The binder covered a mixed surface of 7,8-dihydroneopterin aldolase from Cyanophyceae: strands bearing aromatic and charged side chains, a short acidic helix, and a proline-rich loop.

Target sequence: MTSTTPDLDAIEISGIRCYGYTGYFPEEQVLGQWFEVDLTIWMDLSVTGSDDQLENTLNYADVVERVTNLLETSRFKTIEKLNAVVIEAVLAFDPVQKVHSRLVKVSPPIPRFEGSIAIAMTRTKGGPA

Starting binder, a 63-residue minibinder: MEDMTNEELFDALEKMSIEELKKLVKEAHKAAIANAGTERGEKAYRLHQYAFRWLVAKRLEAR

A model of the two together, with the target as the first chain:
Amino acid sequence: MTSTTPDLDAIEISGIRCYGYTGYFPEEQVLGQWFEVDLTIWMDLSVTGSDDQLENTLNYADVVERVTNLLETSRFKTIEKLNAVVIEAVLAFDPVQKVHSRLVKVSPPIPRFEGSIAIAMTRTKGGPA
Amino acid sequence: MEDMTNEELFDALEKMSIEELKKLVKEAHKAAIANAGTERGEKAYRLHQYAFRWLVAKRLEAR
């Protein structure tokens, strides 16, 4: 087996709930709507697991705060753009190597549909152009 | 306490005007924030979700 499959450890952050104003329609842009974000963040956790030192791991409270601020303050037309910005912000944390972000539009304009629609995107830091 | 079924809620939302739905969305958002972390807050969160779906759907039909 080649070494092309990454064996990175991951931190999972679920249930980030934010009220945001990204959307195409005026009601979305003026009234806002709820969004939910689930993150999977790949990084090397072996150092923290070995020396039990807090400074060697990702501060996930800071990640949640940064993503929350982005969701609440951004004004894009599409959730794809919003999710791309979320991913870039999380990739900017130094130890992070790969991010999967599932951004949920909890109120899709499908009135009797009781489910949700999510945009899921995955990016690796410094990946192919 | 008596709650509407989802079908009853959806029938009520379908009958609401765009202006009534805008008011409901604003009120549900405010209630969800004011009651965050409680059962009442979660109920307002869900009410906002459905009211907002109908509002945008009616916007699409009206264009």

The binder's first helix lay against Arg112 and Glu114 of the target's loop, and its second against target Tyr19, Leu31 and Trp34. Its third ran across the site, from target Arg17 to Phe25. Every variant's structure and change in binding was computed, not measured. Each design was made from the parent, meaning the best binder up to that point, and its mutations were carried forward only if predicted binding improved.

Design 1 made the change p.Arg59Glu, and its predicted hold on the target was tighter. In the binder's third helix, Arg59 had formed a salt bridge with target Glu27. The glutamate still rested against that residue but brought like charges together, so the contacts did not explain the gain. This became the parent.

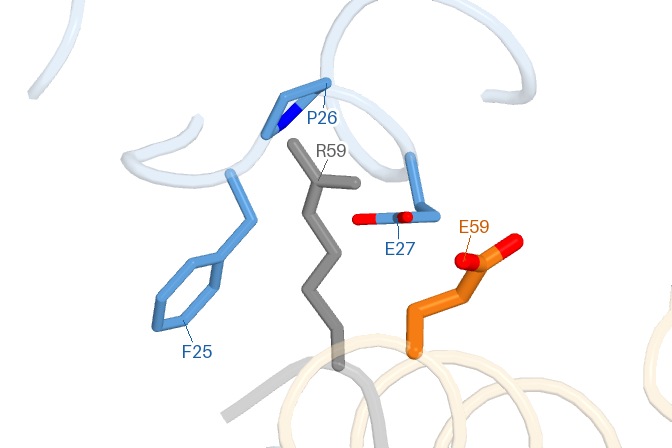
Binder p.Arg59Glu, with the old side chain in gray, the new in orange, and target Phe25, Pro26 and Glu27 in blue. In every panel, a dashed line is a polar contact in that particular model; the description keeps to bonds found in a majority of the models.

For design 2 (p.Leu60Ile), predicted affinity showed no real departure from the parent. Near the end of the third helix, leucine had leaned on target Phe25. Isoleucine, similarly sized and hydrophobic, kept that contact and also reached target Pro109, to no evident benefit.

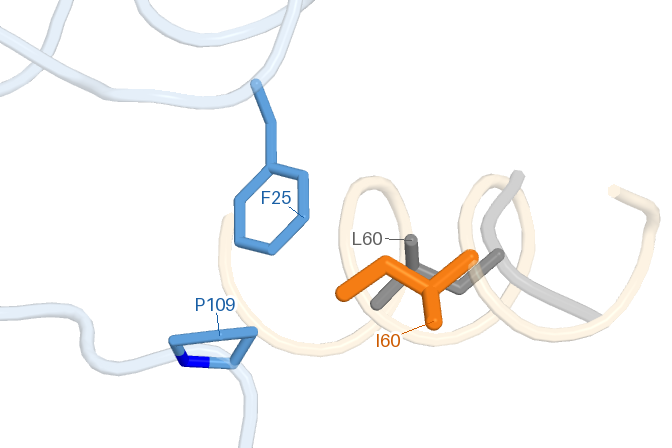
Binder p.Leu60Ile beside target Phe25 and Pro109.

With p.Ala57Glu, design 3 was expected to hold the target far more weakly. The third-helix alanine had sat against target Pro111, and the mutant could not be placed reliably. A long, charged side chain probably fitted poorly where a methyl group had met the proline ring.

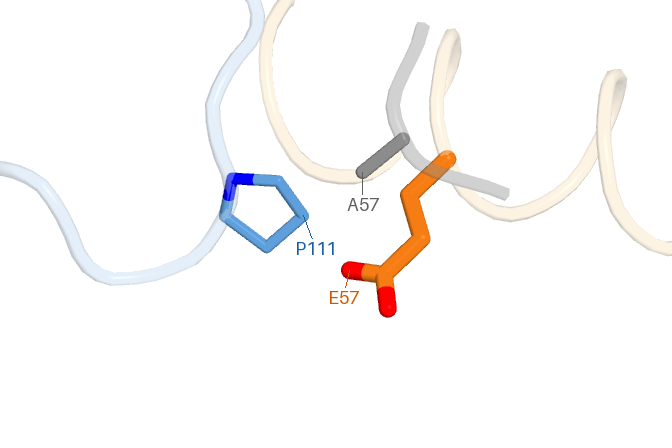
Binder p.Ala57Glu beside target Pro111.

Design 4 introduced p.Phe10Asn, and the modelled hold tightened. The first-helix phenylalanine had touched target Arg112 and Glu114, whereas asparagine touched only Arg112. Binder Tyr50 gained a hydrogen bond to target Glu114, while binder Gln49 lost its backbone hydrogen bond to target Ser107. A small, neutral, polar residue may have suited this charged patch better. This became the parent.

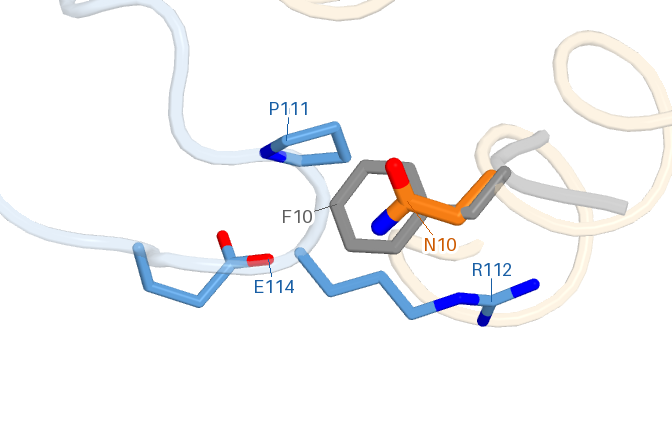
Binder p.Phe10Asn with target Pro111, Arg112 and Glu114.

For design 5 (p.Asn6Ser, p.Glu7Asp and p.Glu59Asp), computed affinity declined. In the binder's first helix, Ser6 kept the hydrogen bond to target Glu114 but lost the packing, and position 7 still only grazed target Arg112. Binder Asp59 stayed near the like charge of target Glu27. All three side chains were shortened together, so none could be blamed alone.

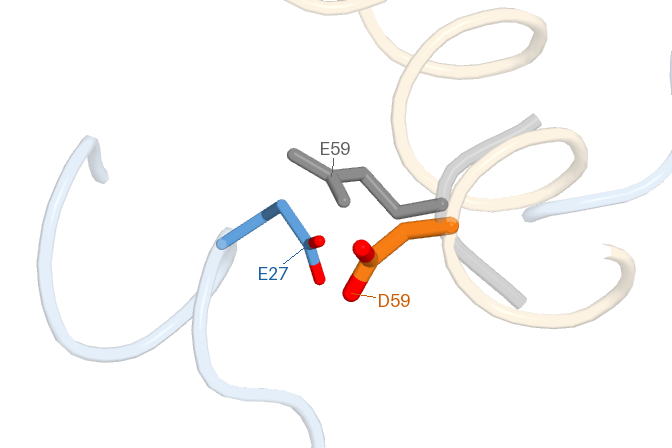
Binder p.Glu59Asp beside target Glu27.

With p.Tyr45Arg, design 6 was predicted to hold the target more weakly. The third-helix tyrosine had lain on the target's strands, touching Arg17 and Trp34 and hydrogen bonding to Glu36. Arginine preserved the packing but lost that bond and put a positive charge beside target Arg17, either of which could account for the decline.

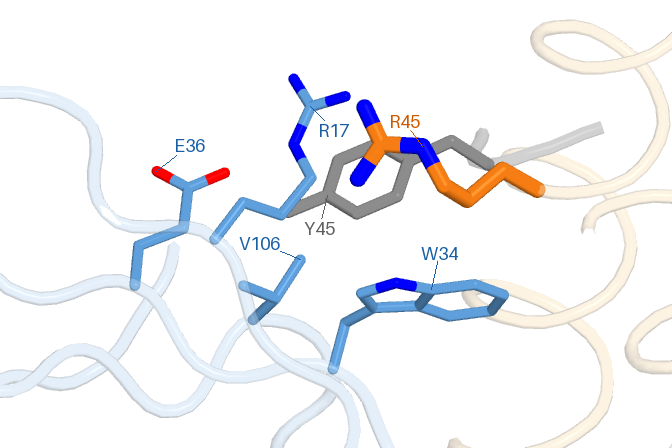
Binder p.Tyr45Arg with target Arg17, Trp34, Glu36 and Val106.

Design 7 combined p.Glu42Arg, p.Tyr50Arg and p.Glu59Pro, and its predicted hold was far looser. In the parent's third helix, these positions had supplied a salt bridge to target Arg17, a hydrogen bond to target Glu114 and packing against target Glu27, respectively. No dependable bound arrangement emerged. Charge reversal, loss of the tyrosine and a helix-disrupting proline were all plausible causes.

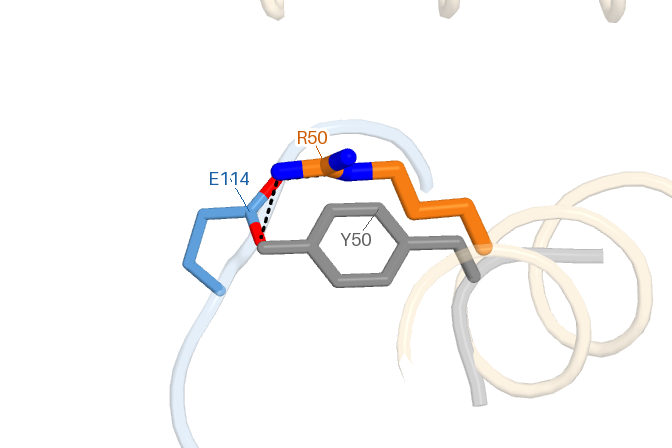
Binder p.Tyr50Arg beside target Glu114.

For design 8 (p.Arg53Lys), modelled affinity fell far below the parent's. From the middle of the third helix, arginine had hydrogen bonded to the target backbone at Val106, Phe113 and Gly115. Lysine kept the charge and the packing against target Ser107 and Pro108, but bonded only to Phe113. Arginine's broad guanidinium group apparently bridged the loop in a way that a lone amino group could not.

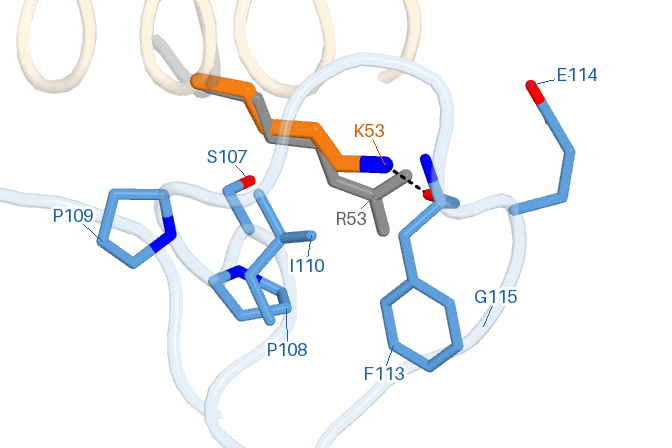
Binder p.Arg53Lys with the target loop, including Ser107, Pro108, Phe113 and Gly115.

With p.Asp3Asn, p.Asn10Asp and p.Trp54Tyr, design 9 was expected to hold the target much more weakly. Binder Asp3, in a loop, had made no lasting contact, while binder Asn10 had touched target Arg112 and binder Trp54 had covered target Pro111 and Arg112. The mutant's placement was too uncertain to show which mutation mattered.

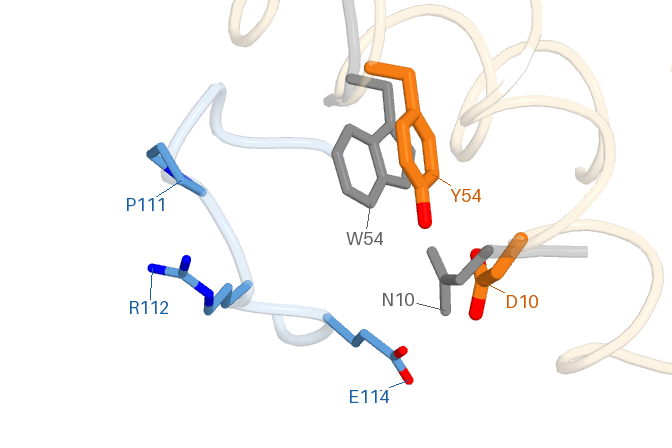
Binder p.Asn10Asp and p.Trp54Tyr with target Pro111, Arg112 and Glu114.

Design 10 made the change p.Leu60Ala, and the computed hold loosened. Alanine scarcely reached target Phe25, on which leucine had rested, and binder Leu55 lost contact with target Glu27. Since isoleucine had been tolerated, the position seemed to need hydrophobic bulk more than one exact shape.

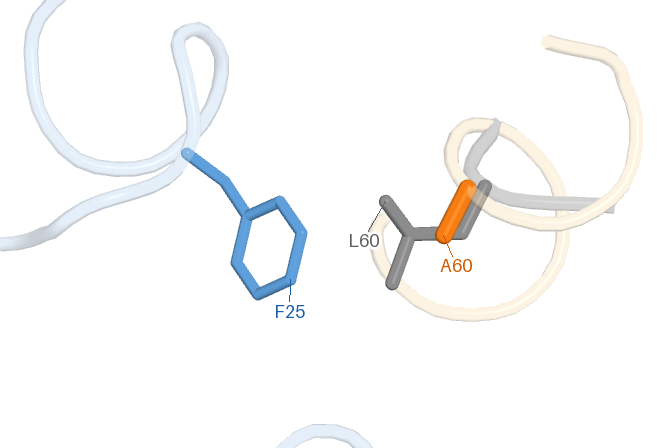
Binder p.Leu60Ala beside target Phe25.

For design 11 (p.Trp54Leu), predicted affinity declined. The third-helix tryptophan had covered target Pro111 and Arg112, but leucine found no stable contact. Target Arg112 also lost its packing with binder Asn10 and its salt bridges to binder Asp11 and Glu14. An aromatic ring, a common partner for proline, may have helped seat this loop against the binder.

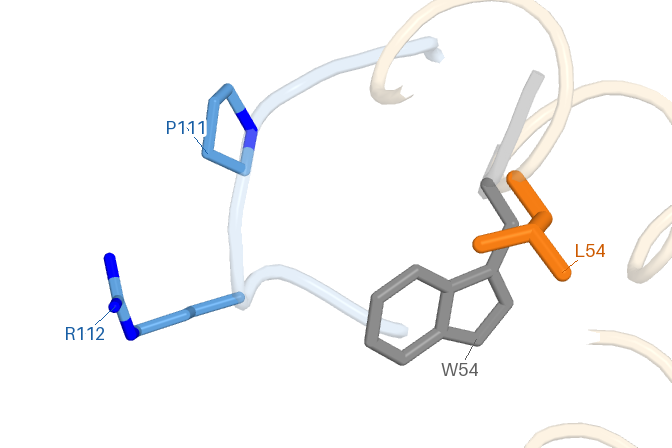
Binder p.Trp54Leu with target Pro111 and Arg112.

With p.Phe52Tyr, p.Trp54Phe and p.Leu60Ile, design 12 was predicted to hold the target more tightly. In the third helix, position 52 exchanged contacts with target Glu27 and Glu28 for Leu31 and, now bearing a hydroxyl, hydrogen bonded to the backbone of target Gly32. Binder Phe54 kept a ring on target Pro111 but no longer touched Arg112, and binder Ile60 stayed on target Phe25. The new bond may have helped, but neither aromatic mutation was tested alone. All three passed into the new parent.

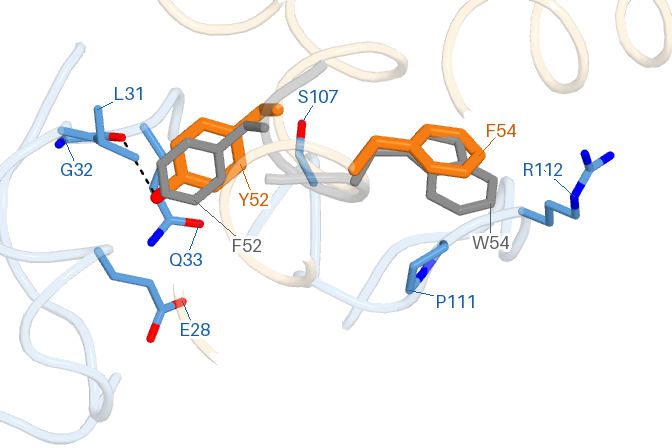
Binder p.Phe52Tyr and p.Trp54Phe with target residues including Leu31, Gly32 and Pro111.

Design 13 introduced p.Glu14Ser, and its modelled hold was looser. The first-helix glutamate had formed a salt bridge with target Arg112. Short, uncharged serine only brushed that residue, suggesting that the charge pair mattered.

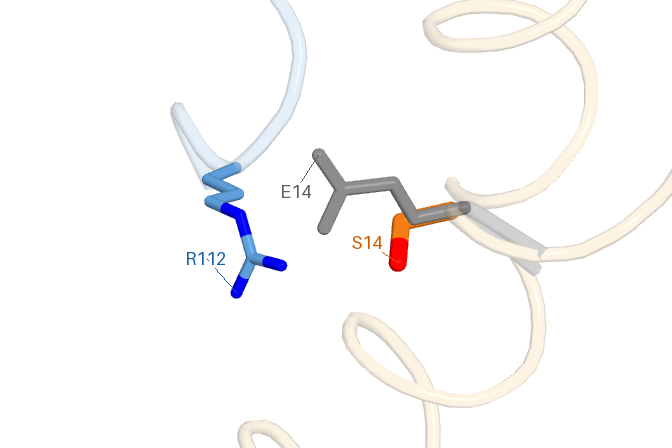
Binder p.Glu14Ser beside target Arg112.

For design 14 (p.Glu14Trp), computed affinity dropped steeply. Tryptophan gave up the same salt bridge and made no consistent contact. Binder Asn6 also parted from target Glu114, and binder Asn10 from target Arg112. This wider disturbance of the first helix may explain why tryptophan cost more than serine.

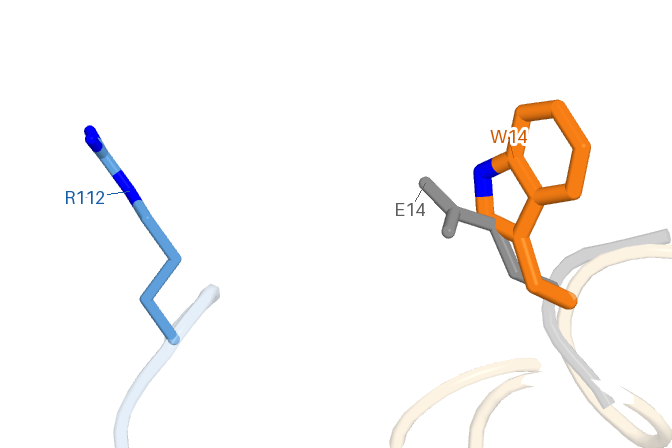
Binder p.Glu14Trp beside target Arg112.

With p.Tyr45Asp, p.Phe54Leu and p.Glu59Gln, design 15 was expected to hold the target far more weakly. Binder Tyr45 had hydrogen bonded to target Arg17 and Glu36, while binder Phe54 and Glu59 had touched target Pro111 and Glu27, respectively. No trustworthy complex was obtained. Removing both rings was a plausible cause, though the mutations' effects could not be separated.

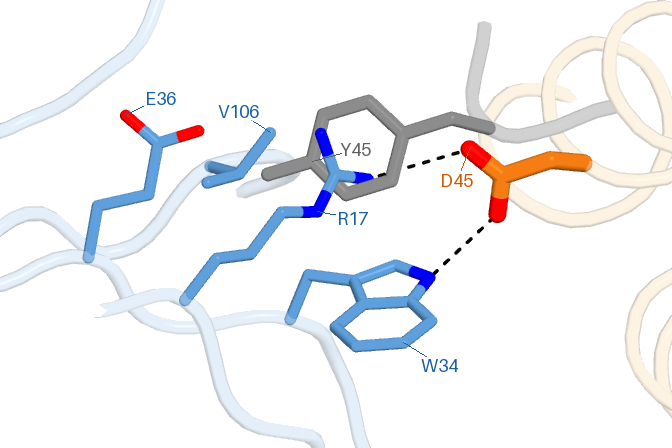
Binder p.Tyr45Asp with target Arg17, Trp34, Glu36 and Val106.

Design 16 combined p.Asn10Ser, p.Phe54Leu and p.Arg63Val, and the predicted hold was much looser. Binder Asn10 had engaged target Arg112 and Glu114, binder Phe54 had met target Pro111, and the binder's terminal Arg63 had formed a salt bridge with target Glu27. The new contacts could not be modelled with confidence. Leucine at 54 had fared poorly alone, but any of the three might have contributed.

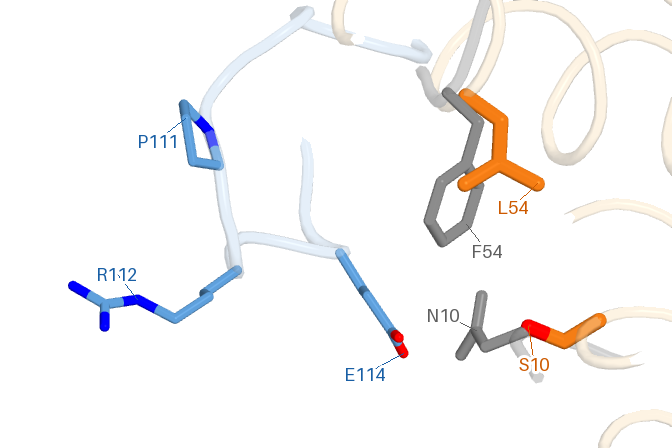
Binder p.Asn10Ser and p.Phe54Leu with target Pro111, Arg112 and Glu114.

For design 17 (p.Tyr45Arg, on the current parent), predicted affinity declined sharply. Here tyrosine had hydrogen bonded to target Arg17 as well as Glu36, and had touched Val106. Arginine retained only the packing against target Arg17 and Trp34, again with like charges close together. The penalty may have exceeded that in design 6 because there was more to lose.

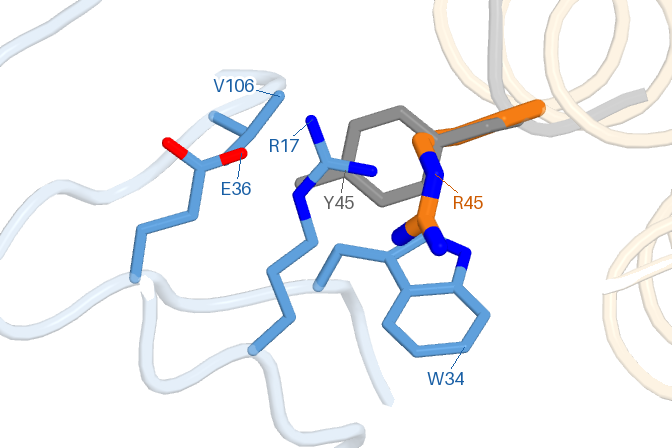
Binder p.Tyr45Arg among target Arg17, Trp34, Glu36 and Val106.

With p.Glu14Asp, design 18 was expected to hold the target about as tightly as the parent. Though shorter, aspartate preserved the salt bridge to target Arg112. Set beside serine and tryptophan, this suggested that negative charge mattered more than exact length. The parent kept its glutamate.

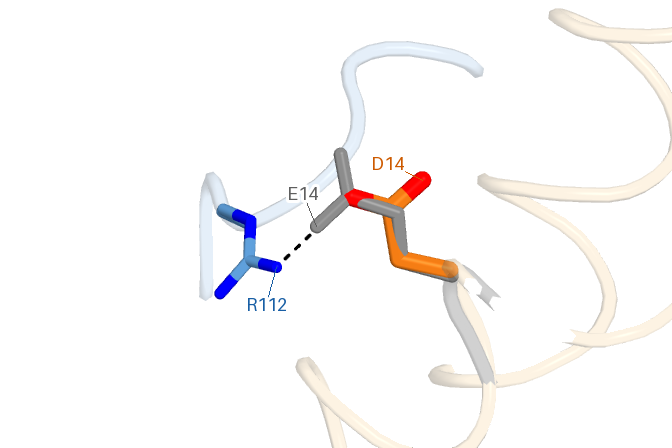
Binder p.Glu14Asp beside target Arg112.

Design 19 combined p.Asn6Asp, p.Leu55Arg and p.Glu59Asp, and its computed hold was far looser. Binder Asp6 set a like charge beside target Glu114, which lost its hydrogen bonds to binder positions 6 and 50. Binder Arg55 touched target Leu31 as leucine had, and binder Asp59 brought its charge close to target Glu27. Repulsion probably contributed, although no mutation was isolated.

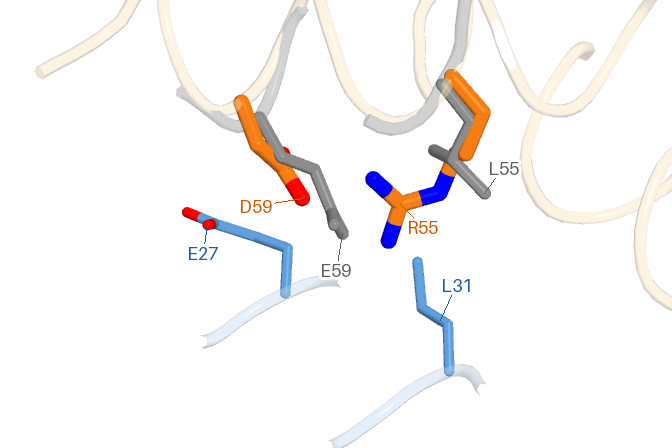
Binder p.Glu59Asp and p.Leu55Arg with target Glu27 and Leu31.

Design 12 was the best overall, with predicted binding far stronger than the starting binder's and a confidently modelled interface. It carried p.Phe10Asn, p.Phe52Tyr, p.Trp54Phe, p.Arg59Glu and p.Leu60Ile.

Final sequence: MEDMTNEELNDALEKMSIEELKKLVKEAHKAAIANAGTERGEKAYRLHQYAYRFLVAKEIEAR

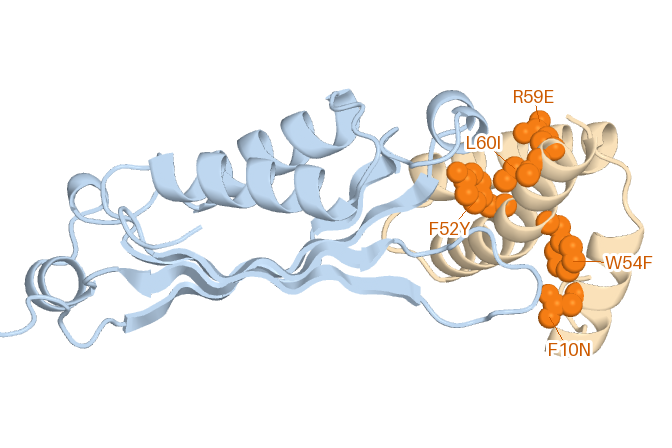
The final complex, with the target in pale blue, the binder in pale orange and side chains that differ from the start as orange spheres.

The predictions favored an interface carried by the binder's third helix: arginine at 53 to bond with the backbone of the target's loop, tyrosine at 45 on the strands, and leucine or isoleucine at 60 against target Phe25. Target Pro111 was best served by a small residue at binder position 57 and phenylalanine or tryptophan at 54. Tyrosine at binder position 52 was favored as part of a combination, and glutamate over arginine at 59 for no clear structural reason. Facing target Arg112 and Glu114, the binder's first helix did best with neutral, polar asparagines at 6 and 10 and an acidic residue at 14.

On the binder, the predictions disfavored lysine at 53, arginine at 45, glutamate at 57, leucine at 54, alanine at 60 and loss of the charge at 14. Aspartate at 6, 10 or 59 also looked worth avoiding, though it was seen only alongside other mutations.